# Designing a minibinder for a bacterial flagellar operon protein

The target is a bacterial flagellar operon protein of the TIGR03826 family.

Target sequence: MDVRNCKKCRKLFNYIGGQPICPSCLADLEDEFQKVKVYLRENPKATMVMIAEDNEVSVQQIKQWIREERLSFTDDSPVAIECENCGTMIRTGRYCKQCKDKIANNMNEAIKKPTAILAKDKKPTREKERMRFLDKL

Starting binder, 75 residues: SNYARRAIFIYLFFKKYPDALEELARILNPLGYYPYMDDDGELWIEWDDPDLSENEVFYDFMFLAMVFIEAWLNR

Predicted complex (target, then binder):
Amino acid sequence: MDVRNCKKCRKLFNYIGGQPICPSCLADLEDEFQKVKVYLRENPKATMVMIAEDNEVSVQQIKQWIREERLSFTDDSPVAIECENCGTMIRTGRYCKQCKDKIANNMNEAIKKPTAILAKDKKPTREKERMRFLDKL
Amino acid sequence: SNYARRAIFIYLFFKKYPDALEELARILNPLGYYPYMDDDGELWIEWDDPDLSENEVFYDFMFLAMVFIEAWLNR
Repeated sequence: MDVRNCKKCRKLFNYIGGQPICPSCLADLEDEFQKVKVYLRENPKATMVMIAEDNEVSVQQIKQWIREERLSFTDDSPVAIECENCGTMIRTGRYCKQCKDKIANNMNEAIKKPTAILAKDKKPTREKERMRFLDKL
Repeated sequence: SNYARRAIFIYLFFKKYPDALEELARILNPLGYYPYMDDDGELWIEWDDPDLSENEVFYDFMFLAMVFIEAWLNR
């Protein structure tokens, strides 16, 4: 049994994988997300502030859903967040196209050069988060 | 959805080519991503950054895996 504190409510709960958020807070977050999705269907040009105020969610939570690629916006939408690498404004995900291309180029180079380019990780041990890849389907 | 088909393709590719998954892990471990296949044939991803959600990791991995697979096949 793996017991952890919930990131949202700080109560102890039985952790079975994923983010350390208890089932109750996850359900609340999902309800908020669905409300925002419906809102955006009806208000496609809403600003970040309007979305936050009209749905009683934080701007940070909206940004998180954008980084998680759960929300999408039309080209007409004023909503954007910063690329985590270069600061260029993007509408979904964590990185802009140019930074993704740079990562892809680095990967192509790493395949050509065995071992010598790769840093040996290593941080002092902390428990890592993990997920089963197909559970996200 | 297109993401579902891509994810299934990635899974089946690394199940068929475990050497490729080992090479991907070698490349991604310094970036804080630790993909591996368990004894039951399930693909897992561990990651270092506690601020990343599963969805963020899933989409990061899907992008990185597809780039890798293309490069692997063309090496």

All structures and binding effects described here are computed predictions, not measurements.

## Step 1: N55Y

If N55Y goes into the binder, is the complex more or less stable?

Prediction: More stable. In binder helix 3, N55 touches target E68 and hydrogen-bonds to target K136. Tyrosine gives up that bond but lies against target E68, R70 and K136, so its broad ring probably suits their long side chains. This variant becomes the parent sequence, the best design so far and the base for further mutations.

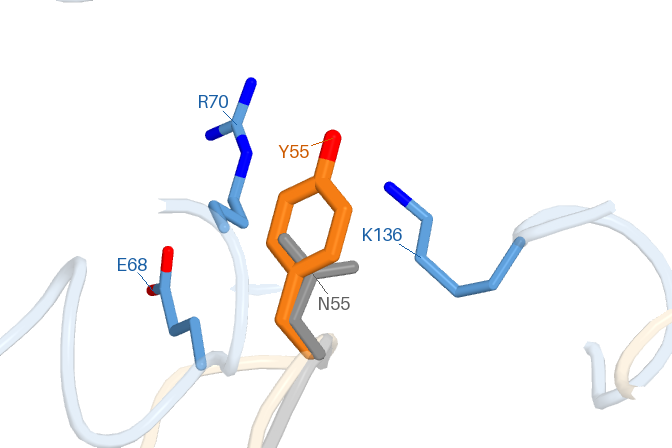
N55Y beside target E68, R70 and K136, with the old side chain gray, the new one orange and target residues blue. Here and below, any dashes link polar atoms that lie close in one sampled model; the text counts only contacts that most of the models share.

## Step 2: E70K

Is the E70K variant likely to gain or lose affinity?

Prediction: Likely neither; modelled affinity holds. Neither side chain at this helix 3 position keeps steady contact with the target, which may explain why reversing the charge matters little. The parent sequence stays.

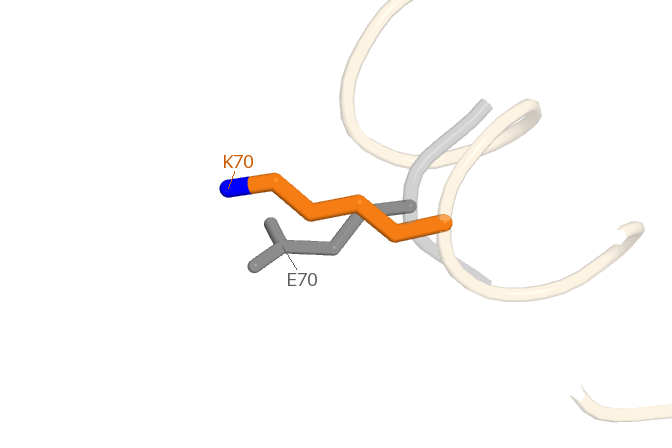
E70K, with no target residue close enough to draw.

## Step 3: A71V

What is the expected effect of A71V on binding?

Prediction: Expected to diminish binding. Alanine, in helix 3, rests against target I111, and valine also reaches target N108. The extra contact does not explain the decline, though a bulkier side chain may fit poorly here. The mutation is dropped.

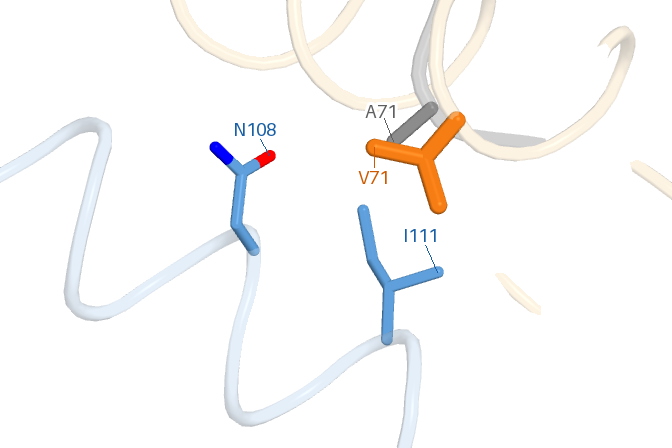
A71V beside target N108 and I111.

## Step 4: E56R

Would E56R give a better binder than the parent sequence?

Prediction: No, a far worse one is expected. In helix 3, E56 forms a salt bridge with target R67 and lies against target E68 and R94. Arginine pairs with target E84 instead, leaves target R67 and E68, and puts positive charge beside target R94. The two target arginines apparently favor an acid, despite the glutamates nearby. E56 stays.

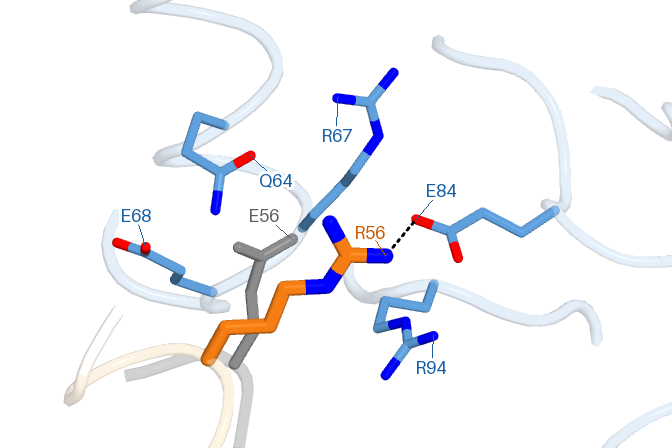
E56R amid target Q64, R67, E68, E84 and R94.

## Step 5: Y3E, I27L and N29Q

What happens to affinity when Y3E, I27L and N29Q are introduced?

Prediction: Computed affinity rises. Y3E, in helix 1, removes a hydrogen bond to target E69. In helix 2, L27 meets target A110 and I111 just as isoleucine does, and position 29 has no lasting target contact either way. These contacts do not explain the gain. All three mutations enter the parent sequence.

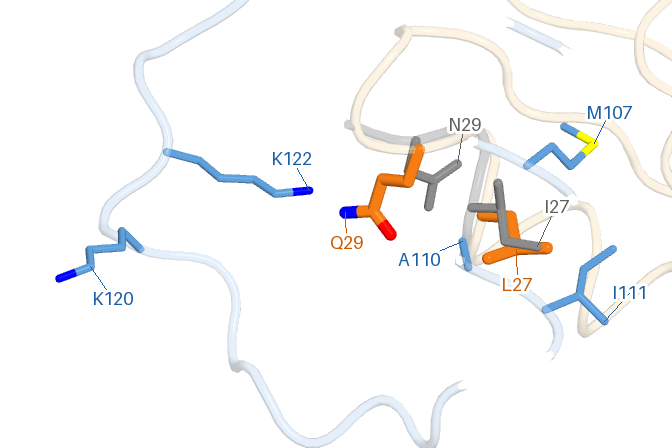
I27L and N29Q near target M107, A110, I111, K120 and K122.

## Step 6: E46Q

Does E46Q disrupt association with the target?

Prediction: Yes, modelled association weakens. In strand 2, E46 lies against target K128. Glutamine shifts to target P124 and R130, and binder Y34 also loses K128. Negative charge plausibly helps hold this basic stretch, so E46 is kept.

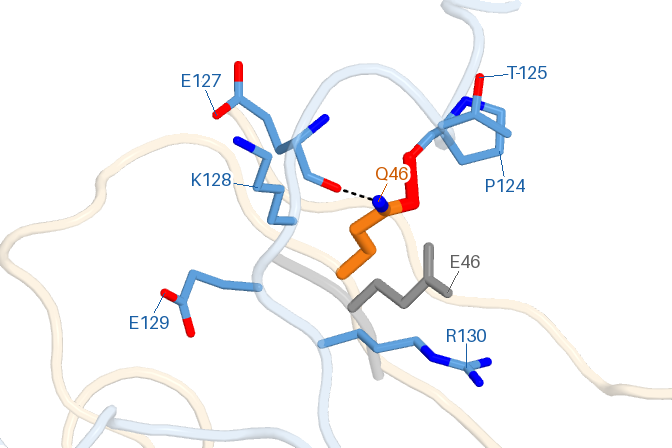
E46Q with target P124, K128 and R130.

## Step 7: Y59E, L64M and V67L

With Y59E, L64M and V67L, is the complex more or less stable?

Prediction: Much less stable. All three sit in helix 3. Y59 covers target E68 and E69, whereas glutamate loses E68 and sets like charge against E69. M64 retains target M107, while L67 loses it and keeps target A104. Repulsion is a plausible cause, but no mutation is isolated. None is kept.

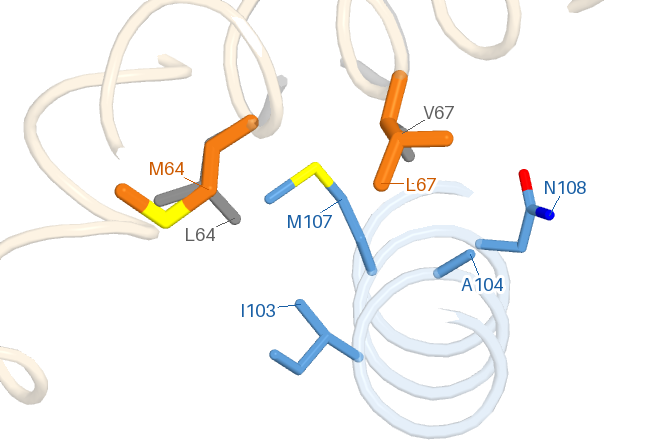
V67L and L64M beside target I103, A104, M107 and N108.

## Step 8: I45L and E56Q

Is a variant with I45L and E56Q likely to gain or lose affinity?

Prediction: Likely to lose affinity. In strand 2, L45 preserves the backbone pairing with target M131 and adds side-chain contact there. Q56 hydrogen-bonds to target Q64 but forfeits the salt bridge with target R67. This fits the preference for an acid suggested by step 4, although I45L may contribute. Both are discarded.

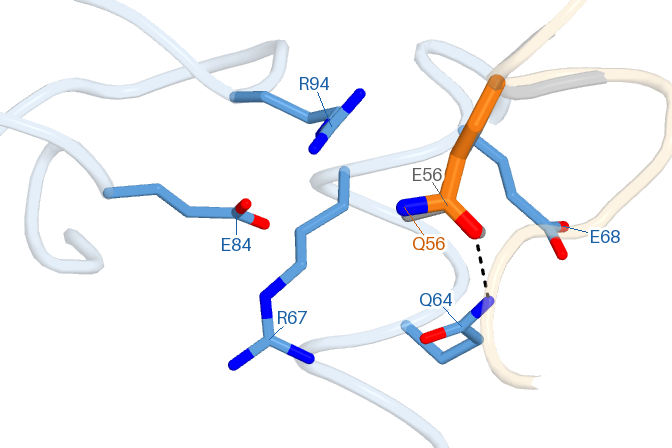
E56Q amid target Q64, R67, E68, E84 and R94.

## Step 9: L43Q and P50N

How are L43Q and P50N expected to affect binding?

Prediction: Expected to diminish binding. In strand 2, Q43 keeps the backbone hydrogen bond to target F133 but loses leucine's nonpolar contact with it. P50N shifts a loop contact from target R126 to E129. Poorer cover of the aromatic ring or a looser loop could be responsible. The parent sequence stays.

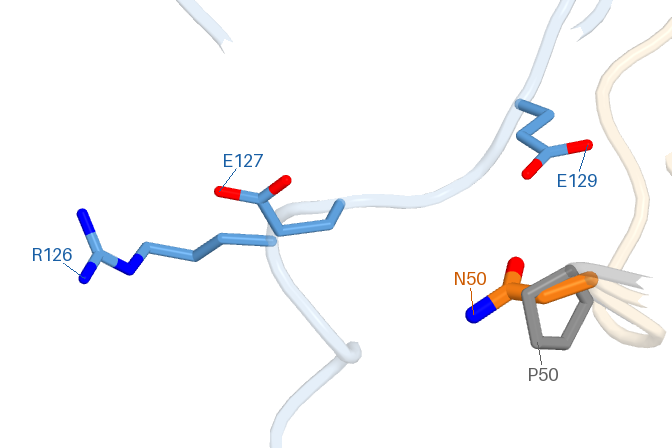
P50N near target R126, E127 and E129.

## Step 10: Y34F, D49S and Y55V

Would Y34F, D49S and Y55V make a better binder?

Prediction: No, a far worse one is expected, with no reliable bound arrangement. In the parent sequence, Y34 in strand 1 meets target K128, loop residue D49 grazes target E129, and Y55 spans target E68, R70 and K136. Valine may be too short for that span, but the cause is unresolved. All three are dropped.

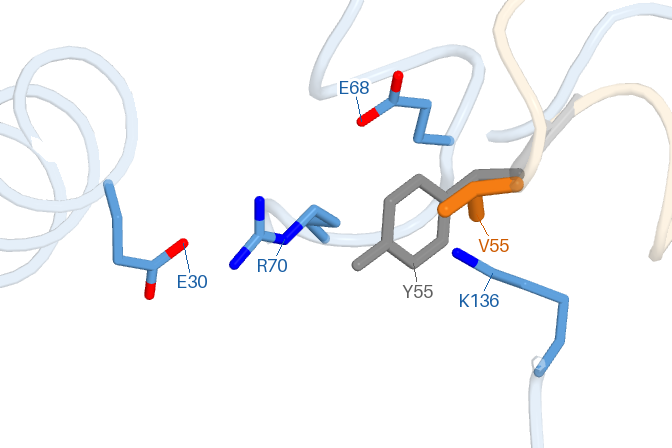
Y55V with target E30, E68, R70 and K136.

## Step 11: V67R and E70K

What happens to affinity with V67R and E70K?

Prediction: Computed affinity rises. In helix 3, V67 touches target A104 and M107. Arginine keeps A104 and adds a salt bridge to target D101, a hydrogen bond to target N105 and a backbone hydrogen bond with target N108. K70 remains off the interface and is neutral alone in step 2, so the arginine probably supplies the gain. Both join the parent sequence.

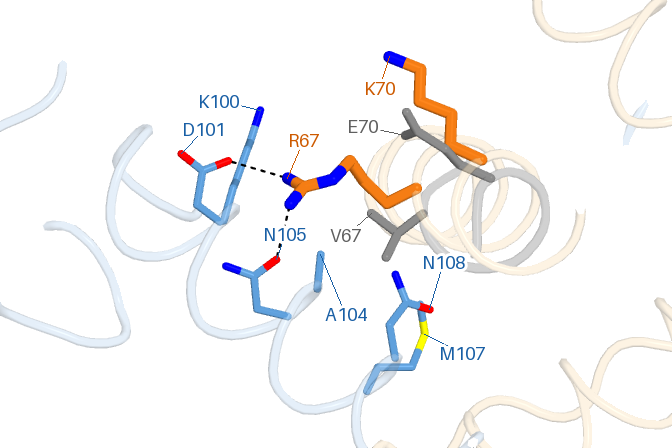
V67R and E70K, with target D101, A104, N105 and N108.

## Step 12: Y34H and F61I

Do Y34H and F61I disrupt association?

Prediction: No, modelled association is about the same. Histidine only brushes target K128, where tyrosine makes fuller contact. In helix 3, I61 takes over phenylalanine's contact with target F133, suggesting that another nonpolar side chain can serve. Neither is adopted.

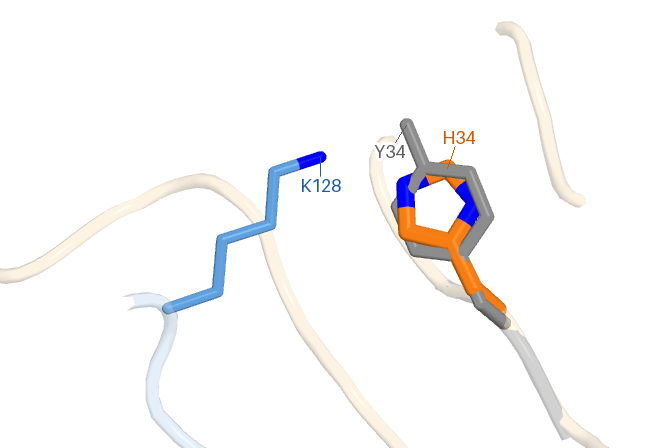
Y34H beside target K128.

## Step 13: E42Q, W44E and F58D

If E42Q, W44E and F58D go in, is the complex more or less stable?

Prediction: Much less stable, and the binder finds no convincing placement. In the parent's strand 2, E42 meets target R132 and W44 covers target R130, M131 and R132. F58, in helix 3, contacts target M131, F133 and K136. Replacing two aromatics with acids probably strips away central packing. The parent sequence stands.

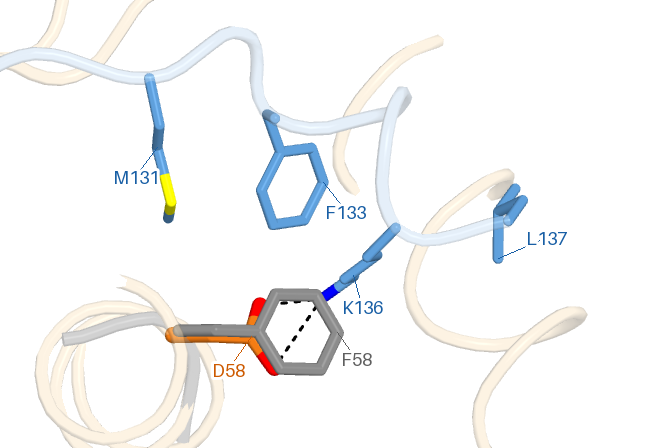
F58D with target M131, F133, K136 and L137.

## Step 14: R26P, Y34V and S53D

Is a variant with R26P, Y34V and S53D likely to gain or lose affinity?

Prediction: Likely to lose a great deal, with its position on the target uncertain. In the parent sequence, R26 hydrogen-bonds to target T115, Y34 meets target K128, and loop residue S53 hydrogen-bonds to target E68. Proline could distort helix 2, and aspartate could repel E68, but their effects cannot be separated. None is kept.

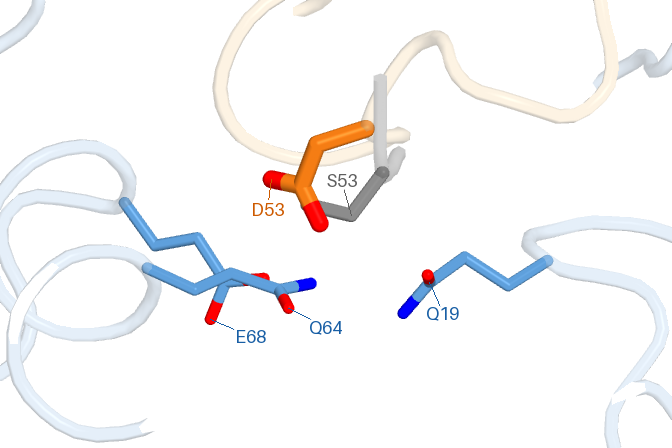
S53D laid onto the parent's pose, near target Q19, Q64 and E68.

## Step 15: Y55N and R67K

What effect on binding is expected from Y55N and R67K?

Prediction: Expected to diminish binding greatly. N55 regains its hydrogen bond to target K136 but loses target R70, undoing step 1. K67 keeps the salt bridge to target D101 but not the bond to target N105. The reversion probably accounts for some of the loss, leaving lysine's share unknown. Both are dropped.

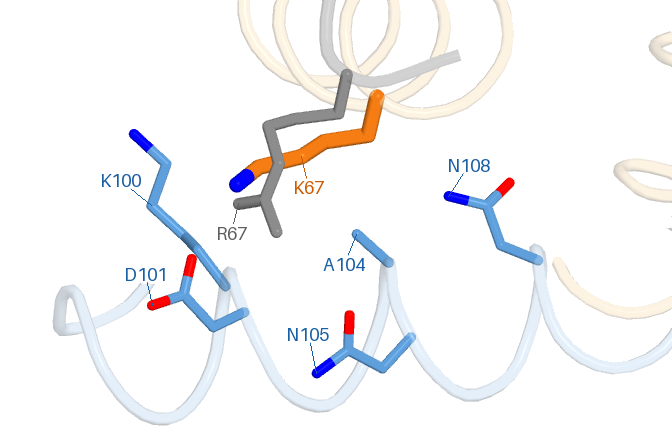
R67K beside target D101, A104, N105 and N108.

## Step 16: Y55L and R67L

Would Y55L and R67L yield a better binder?

Prediction: No, a far worse one is expected, with no dependable model of the complex. Leucine lacks tyrosine's broad ring at binder position 55 and cannot reproduce arginine's polar links to target D101 and N105. Nonpolar bulk alone seems insufficient at one or both sites. The parent sequence stays.

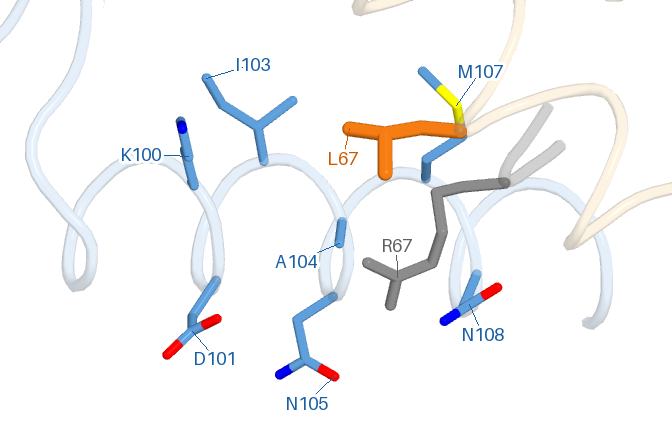
R67L with target D101, A104, N105 and N108.

## Step 17: A71L

What happens to affinity when A71L is introduced?

Prediction: Computed affinity falls. Alanine now touches target N108. Leucine adds target I111, but binder R67 loses its bond to target N105 and binder L64 loses target A104. As with valine, extra bulk may unsettle helix 3. A71 stays.

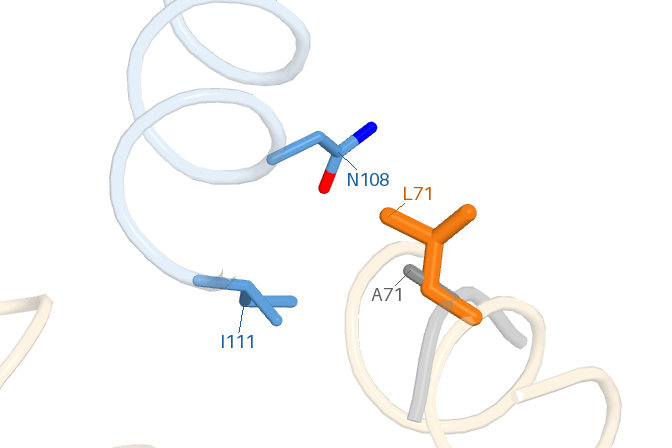
A71L beside target N108 and I111.

## The final design

The best design overall comes from step 11 and carries Y3E, I27L, N29Q, N55Y, V67R and E70K. It is predicted to bind far better than the starting binder, with a confidently modelled interface.

Final sequence: SNEARRAIFIYLFFKKYPDALEELARLLQPLGYYPYMDDDGELWIEWDDPDLSEYEVFYDFMFLAMRFIKAWLNR

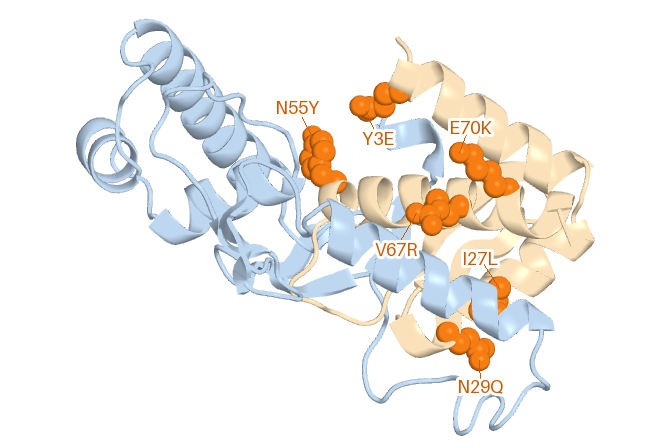
The final complex, with the target pale blue, the binder pale orange and the changed side chains as orange spheres.

## What this target wants

The predictions favor a binder strand whose L43, I45 and W47 pair backbones with target F133, M131 and E129. Nonpolar side chains at binder positions 43, 44, 58, 61 and 62 cover target M131 and F133, while binder L27, L64 and F68 cover target M107 and I111.

Around these patches, they favor tyrosine at binder position 55, glutamate at 56 facing target R67 and R94, glutamate at 46 near target K128, and arginine at 67 reaching target D101 and N105. Binder position 71 does best small.

They disfavor positive charge at binder position 56, loss of the acid at 46, and bulk at 71. On weaker evidence from combined mutations, they also disfavor polar replacements at binder positions 43, 44 and 58, and acids at 53 or 59 beside target E68 and E69.